# Reshaping a minibinder against a putative bacterial endonuclease

The starting design is a 64-residue minibinder that lays its fourth strand alongside a strand of its target, a putative bacterial endonuclease. Its third strand and C-terminal end rest against a neighbouring helical region. All structures and binding outcomes described here are computed, and none has been measured.

Target sequence: MEKYYVYLLVSLMDNSWYIGYTSNLDERIIQHNSGRTITTSKKMPWEILYYEVSFTKQDAIAREKYLKSGMGRRYLKNRLKNQLDF

Starting binder: MDLVYRGIPARVDVRRRGSGWKVLVTFRDPRTGVEVTVILARVRDAPSPDEAIRTAVERALANL

This is the structural model for those sequences.
Amino acid sequence: MEKYYVYLLVSLMDNSWYIGYTSNLDERIIQHNSGRTITTSKKMPWEILYYEVSFTKQDAIAREKYLKSGMGRRYLKNRLKNQLDF
Amino acid sequence: MDLVYRGIPARVDVRRRGSGWKVLVTFRDPRTGVEVTVILARVRDAPSPDEAIRTAVERALANL
């Protein structure tokens, strides 16, 4: 019923990654690119490269934790290999 | 739009973005069973949305 988005942003400044979750993906990306989020404001602008949908908040939190892990980052690098060389 | 690339069903959303295209490719990852969306934030030098889609699908699905 309610959707949660677990997403990956890449900084166009230094190619660093930010992984988070939200119930409103478009609004959250705008927020990250407006300078209002302390964690991400220093490395604007951000581009979204990936998301997945979870149908409970608990599942979204678990997916976020996994994607932030070493195994999760390896998965993301492989899935996004042909995009990251841009 | 819906398409099949090398046996993998995918849903594609293409949007104009400046002089290029933003393309979202949604598919079920066969290794994990999770439906994911991979975004090519700017596909340049595509003269049409059909060309942008072909480029994005190849790049998003080539590693499967």

Each variant is built on, and compared with, the best design so far, called the current lead.

## The paired strand and the helical patch

What happens when the binder's Asp29 goes to Tyr, Thr37 to Ile and Ile39 to Phe? The variant comes out far behind in the prediction, with no reliable placement on the target. Originally, Asp29 holds target Tyr75 and Arg79, while Thr37 and Ile39 form backbone hydrogen bonds with target Tyr51 and Leu49. The trouble could lie in either region.

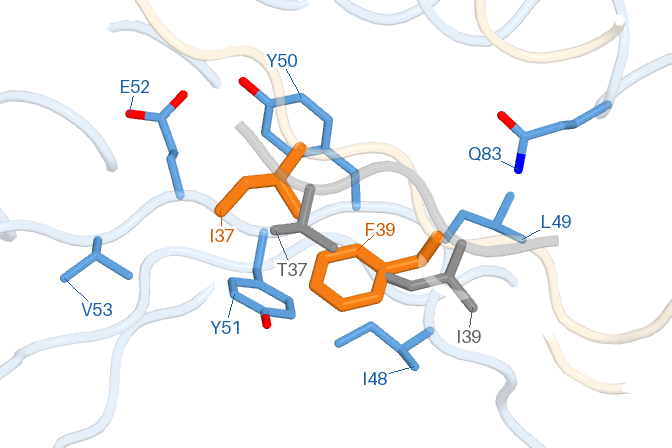
Ile39 to Phe and Thr37 to Ile are laid onto the earlier pose near target Leu49 and Tyr51, with old side chains gray, new ones orange and target residues blue. Only one of the repeated predictions is pictured each time, with dashes for its possible hydrogen bonds; the text follows the consensus of the predictions, so the two can differ.

How does the binder fare with Asp29 to Asn, Arg31 to Leu and Arg59 to Phe? It falls far behind, and no dependable pose emerges. Asn lacks the charge that pairs Asp29 with target Arg79, a residue that loop Arg31 only grazes. In the binder's helix, Arg59 normally lies against target Asn82 and Phe86. The three effects cannot be separated.

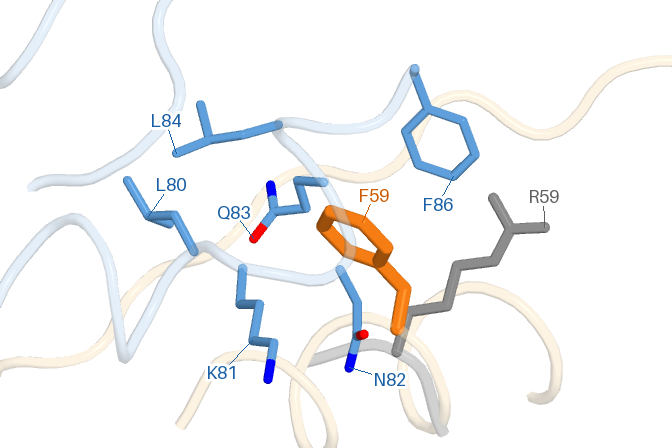
Arg59 to Phe is overlaid on the earlier pose beside target Asn82 and Phe86.

What about Asp29 to Gln, Thr37 to Leu and Val38 to Ser? The prediction puts this variant far behind and cannot settle its position. Besides removing the charge at 29, it alters the side chain lying on target Tyr51 and puts a small polar group where Val38 meets the hydrophobic target Leu80.

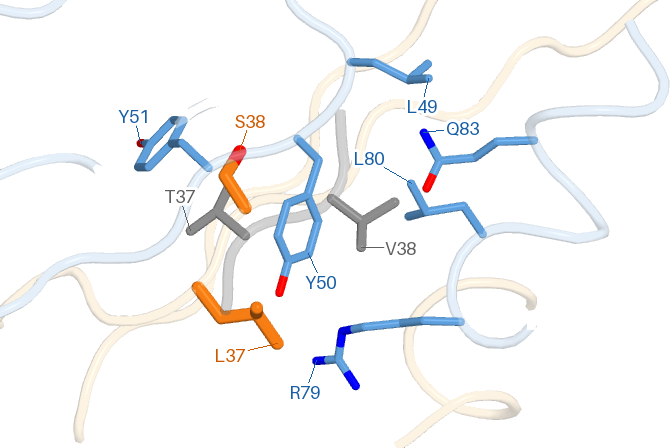
Val38 to Ser and Thr37 to Leu appear with target Tyr50, Tyr51 and Leu80.

What does Asp29 to Tyr do alone? It comes out far behind, again without a trustworthy pose. From the third strand, Asp29 hydrogen-bonds to target Tyr75 and forms a salt bridge with Arg79. A bulky, neutral ring probably cannot stand in for that short carboxylate, and this swap would suffice to explain the first variant's result.

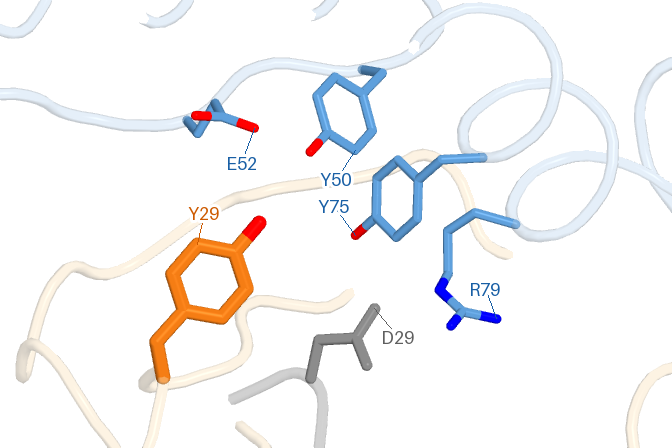
Asp29 to Tyr is placed on the earlier pose near target Tyr75 and Arg79.

## Along the fourth strand

How does Val34 to Ile compare? This variant comes out ahead in the prediction and becomes the current lead. Near the start of the fourth strand, Val34 touches target Glu52. Ile keeps that contact and also reaches target Arg63, so its extra carbon plausibly adds packing while preserving the beta-branched shape that suits a strand.

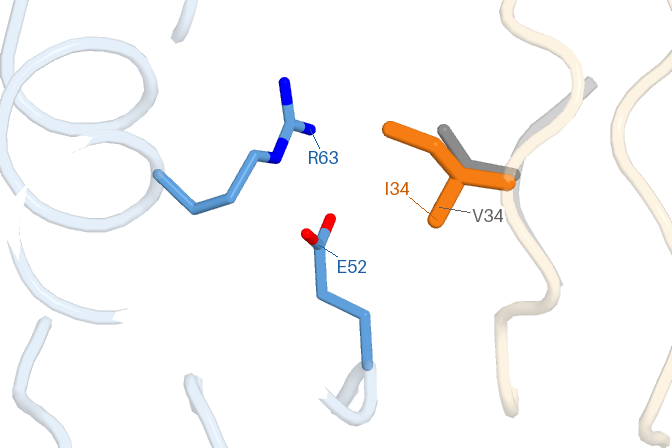
Val34 to Ile is shown beside target Glu52 and Arg63.

What follows from Asp13 to Glu, Val36 to Ser and Ile39 to Val? The variant lands far behind the current lead, with its placement uncertain. Asp13, on the second strand, has no lasting target contact. Val36 rests on target Tyr50 and Ile39 spans Ile48 through Tyr51, so shrinking both may thin the packing in this setting.

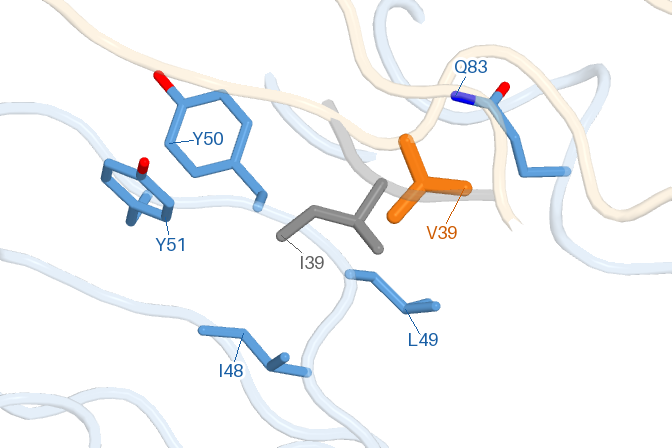
Ile39 to Val is laid onto the earlier pose along target Ile48 through Tyr51.

And Ile39 to Leu by itself? It comes out far behind in the prediction, and no clear binding pose is found. Leu matches Ile in size but branches one carbon farther from the backbone. Hydrophobicity alone therefore seems insufficient where the binder pairs with target Leu49, and shape or strand preference probably matters.

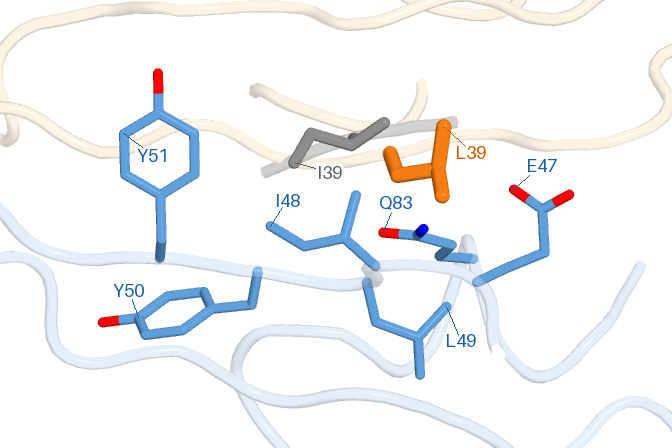
Ile39 to Leu appears beside target Ile48, Leu49, Tyr50 and Tyr51.

Where do Ile34 to Pro, Thr37 to Val and Glu58 to Arg leave the design? They put it behind the current lead. Pro34 gives up the packing on target Glu52 and Arg63, while Val37 touches Tyr50 and no longer pairs with Tyr51. Helix position 58 has no steady contact either way. Binder Val36 now pairs with target Val53, and Arg17 loses its salt bridge to target Glu47, suggesting that the strand has slipped.

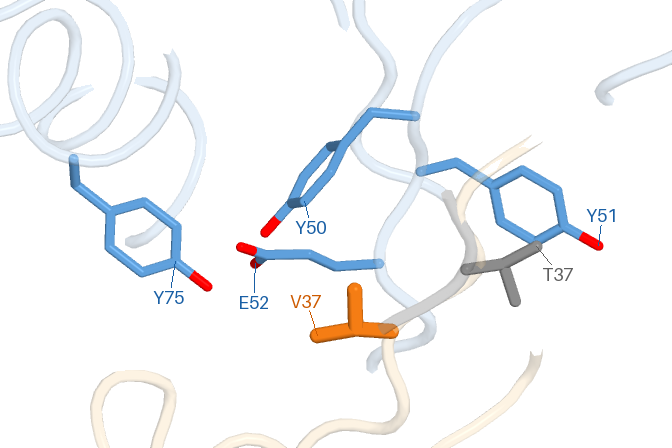
Thr37 to Val is shown with target Tyr50, Tyr51 and Glu52.

## The rim and the C-terminal tail

What is the effect of Lys22 to Arg, Leu40 to Ile and Leu64 to Lys? The variant comes out far behind, and it sits differently. Third-strand position 22, previously free, now meets target Leu12 and Phe86 and forms a salt bridge with Glu47. Positions 40 and 64 lose their packing on target Gln83 and Arg79, respectively. New contacts need not improve predicted binding when the pose changes around them.

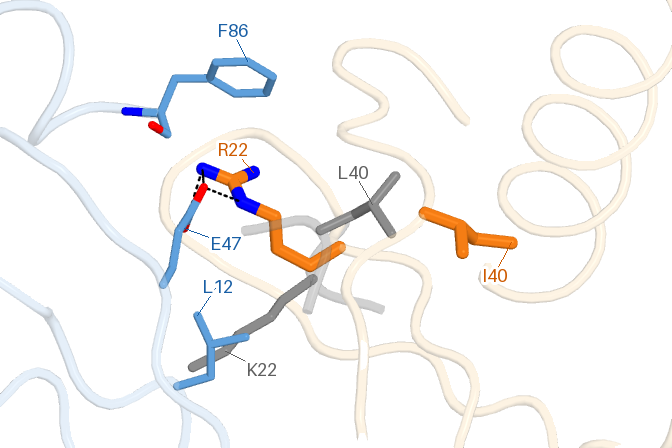
Lys22 to Arg and Leu40 to Ile appear with target Leu12, Glu47 and Phe86, with the old binder laid onto the new pose.

How do Arg17 to Gln, Lys22 to Met and Asn63 to Pro turn out? Together they fall far behind, leaving no convincing pose. Gln cannot keep the salt bridge from second-strand Arg17 to target Glu47. In the tail, Pro lacks the hydrogen-bond donors of Asn63, which engages target Asn78 and rests on Lys81. Either loss could matter, whereas Lys22 has no steady contact to lose.

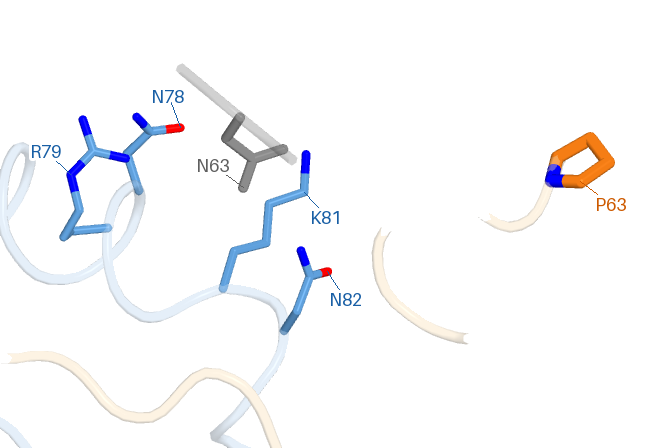
Asn63 to Pro is overlaid on the earlier pose near target Asn78 and Lys81.

What does Asp45 to Gly do? It comes out about level in the prediction and is not carried forward. Neither residue makes a lasting target contact from this binder loop, which fits the lack of change.

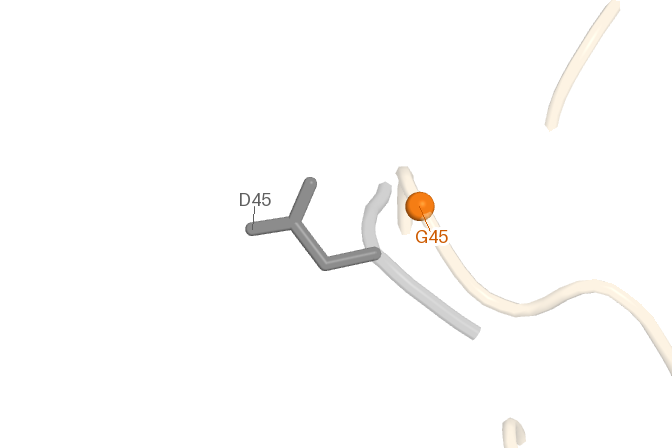
Asp45 to Gly is shown with no target residue near enough to draw.

## The central strand and its flanks

How does the binder respond to Leu24 to Gly, Glu35 to Gln and Ile39 to Leu? It comes out far behind. The contacts do not explain why: Leu39 keeps those of Ile, and position 35 still just brushes target Glu52 and Val53. Gly24 loses only a faint touch on target Tyr51, though it may weaken the binder's third strand. Leu39 is already costly alone.

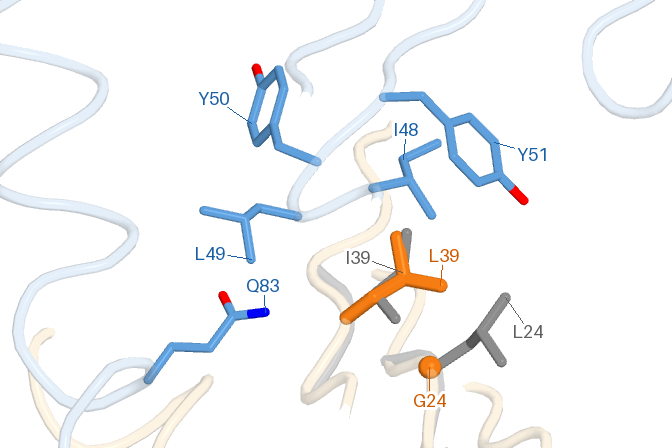
Ile39 to Leu and Leu24 to Gly appear near target Leu49 and Tyr51.

What comes of Thr37 to Glu, Ile39 to Val and Leu64 to Gln? The prediction leaves this variant far behind and gives it no firm placement. Glu introduces a charge where Thr37 lies on target Tyr51, Val trims the central packing, and Gln makes the tail's contact with target Arg79 more polar. No single swap can be blamed.

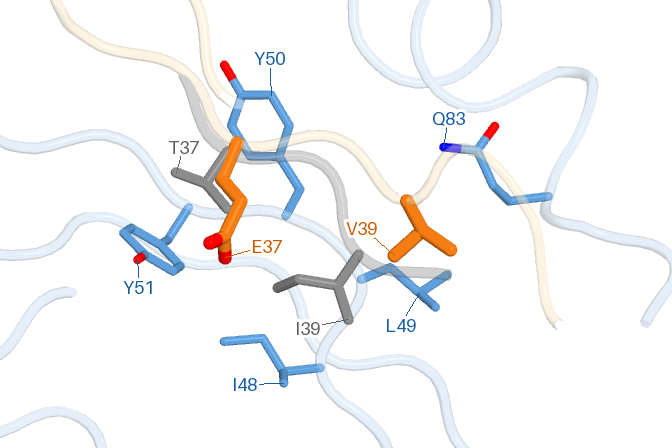
Ile39 to Val and Thr37 to Glu are laid onto the earlier pose beside target Leu49 and Tyr51.

What if Ile39 goes to Pro? The variant drops far behind, without a credible pose. Proline has no backbone NH and fits poorly within a strand, so it likely disrupts the pairing with target Leu49 as well as the surrounding packing.

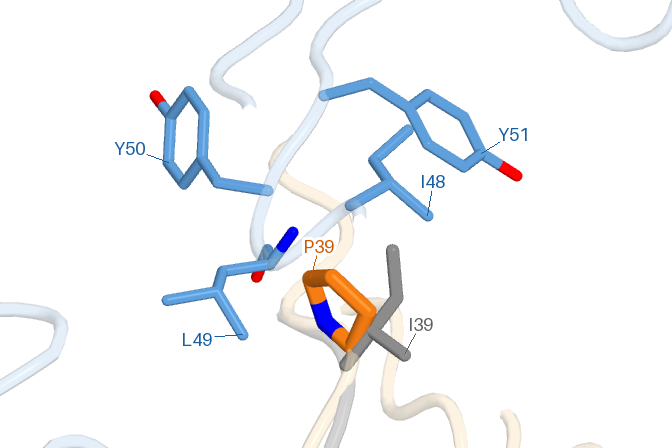
Ile39 to Pro is placed on the earlier pose along target Ile48 through Tyr51.

How do Phe27 to His, Ile39 to Val and Ala41 to Arg compare? They come out ahead in the prediction, and all three join Ile34 in the current lead. On the third strand, His27 hydrogen-bonds to target Arg79, where Phe only packed. Loop Arg41 keeps Ala's contact with target Glu47, adds a salt bridge to it and reaches Leu49. Val39 stays paired with Leu49 but lets go of Tyr50 and Tyr51.

Elsewhere, binder Glu35 gains backbone pairing with target Val53, while Asp29 loses its salt bridge. The new polar contacts may offset these losses, though no swap is tested alone.

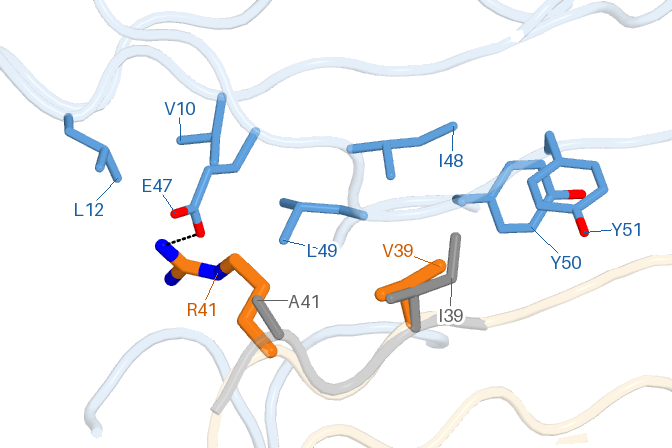
Ile39 to Val and Ala41 to Arg are shown with target Glu47, Ile48 and Leu49.

What happens with His27 to Tyr, Val36 to Ser and Val38 to Ile? This variant comes out ahead and becomes the current lead. Tyr27 retains the hydrogen bond to target Arg79, and Ser36 adds one to target Tyr50 while still resting against it. Val38 makes only glancing contacts in the preceding lead, whereas Ile38 nestles among target Tyr50, Arg79 and Leu80, plausibly filling the space between strand and helix. Credit belongs to the combination. Ser36 and Val39 also occur together in a variant that falls far behind, so their value appears to depend on the surrounding residues.

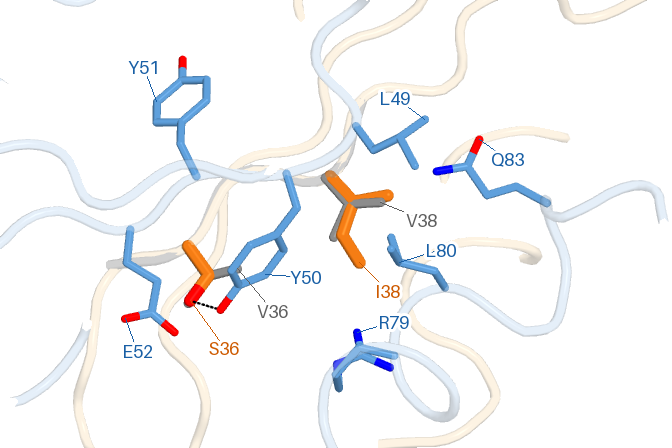
Val38 to Ile and Val36 to Ser appear with target Tyr50, Arg79 and Leu80.

## The whole interface

The best design overall carries Tyr27, Ile34, Ser36, Ile38, Val39 and Arg41. It comes out far ahead of the start in the prediction, with a confidently modelled interface.

Final binder: MDLVYRGIPARVDVRRRGSGWKVLVTYRDPRTGIESTIVLRRVRDAPSPDEAIRTAVERALANL

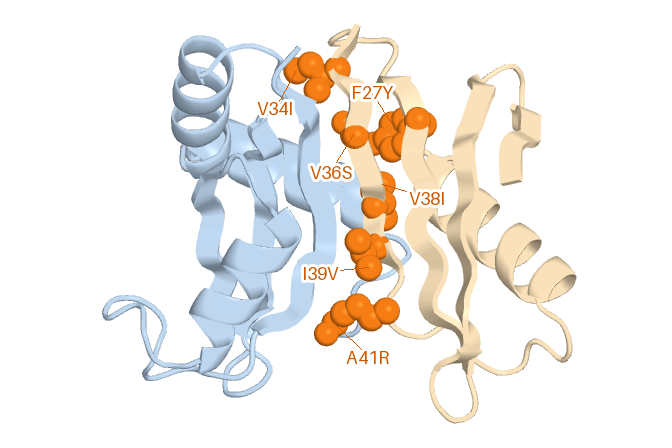
The final complex shows the target in pale blue and the binder in pale orange, with side chains that differ from the start as orange spheres.

The predictions favor a binder strand whose positions 35, 37 and 39 pair with target Val53, Tyr51 and Leu49. Beta-branched side chains suit it: Ile at 34 and 38, Thr at 37, and Ile or, in suitable company, Val at 39. Around this core, the favored design points Ser36 at target Tyr50, Arg17 and Arg41 at Glu47, Asp29 at Tyr75, and a hydrogen-bonding ring at 27 toward Arg79.

The predictions argue most directly against Tyr at 29 and Leu or Pro at 39. Less certainly, since the swaps come in groups, they also disfavor other replacements of Asp29, Pro at 34, and changes to Thr37 or the tail's Asn63 and Leu64.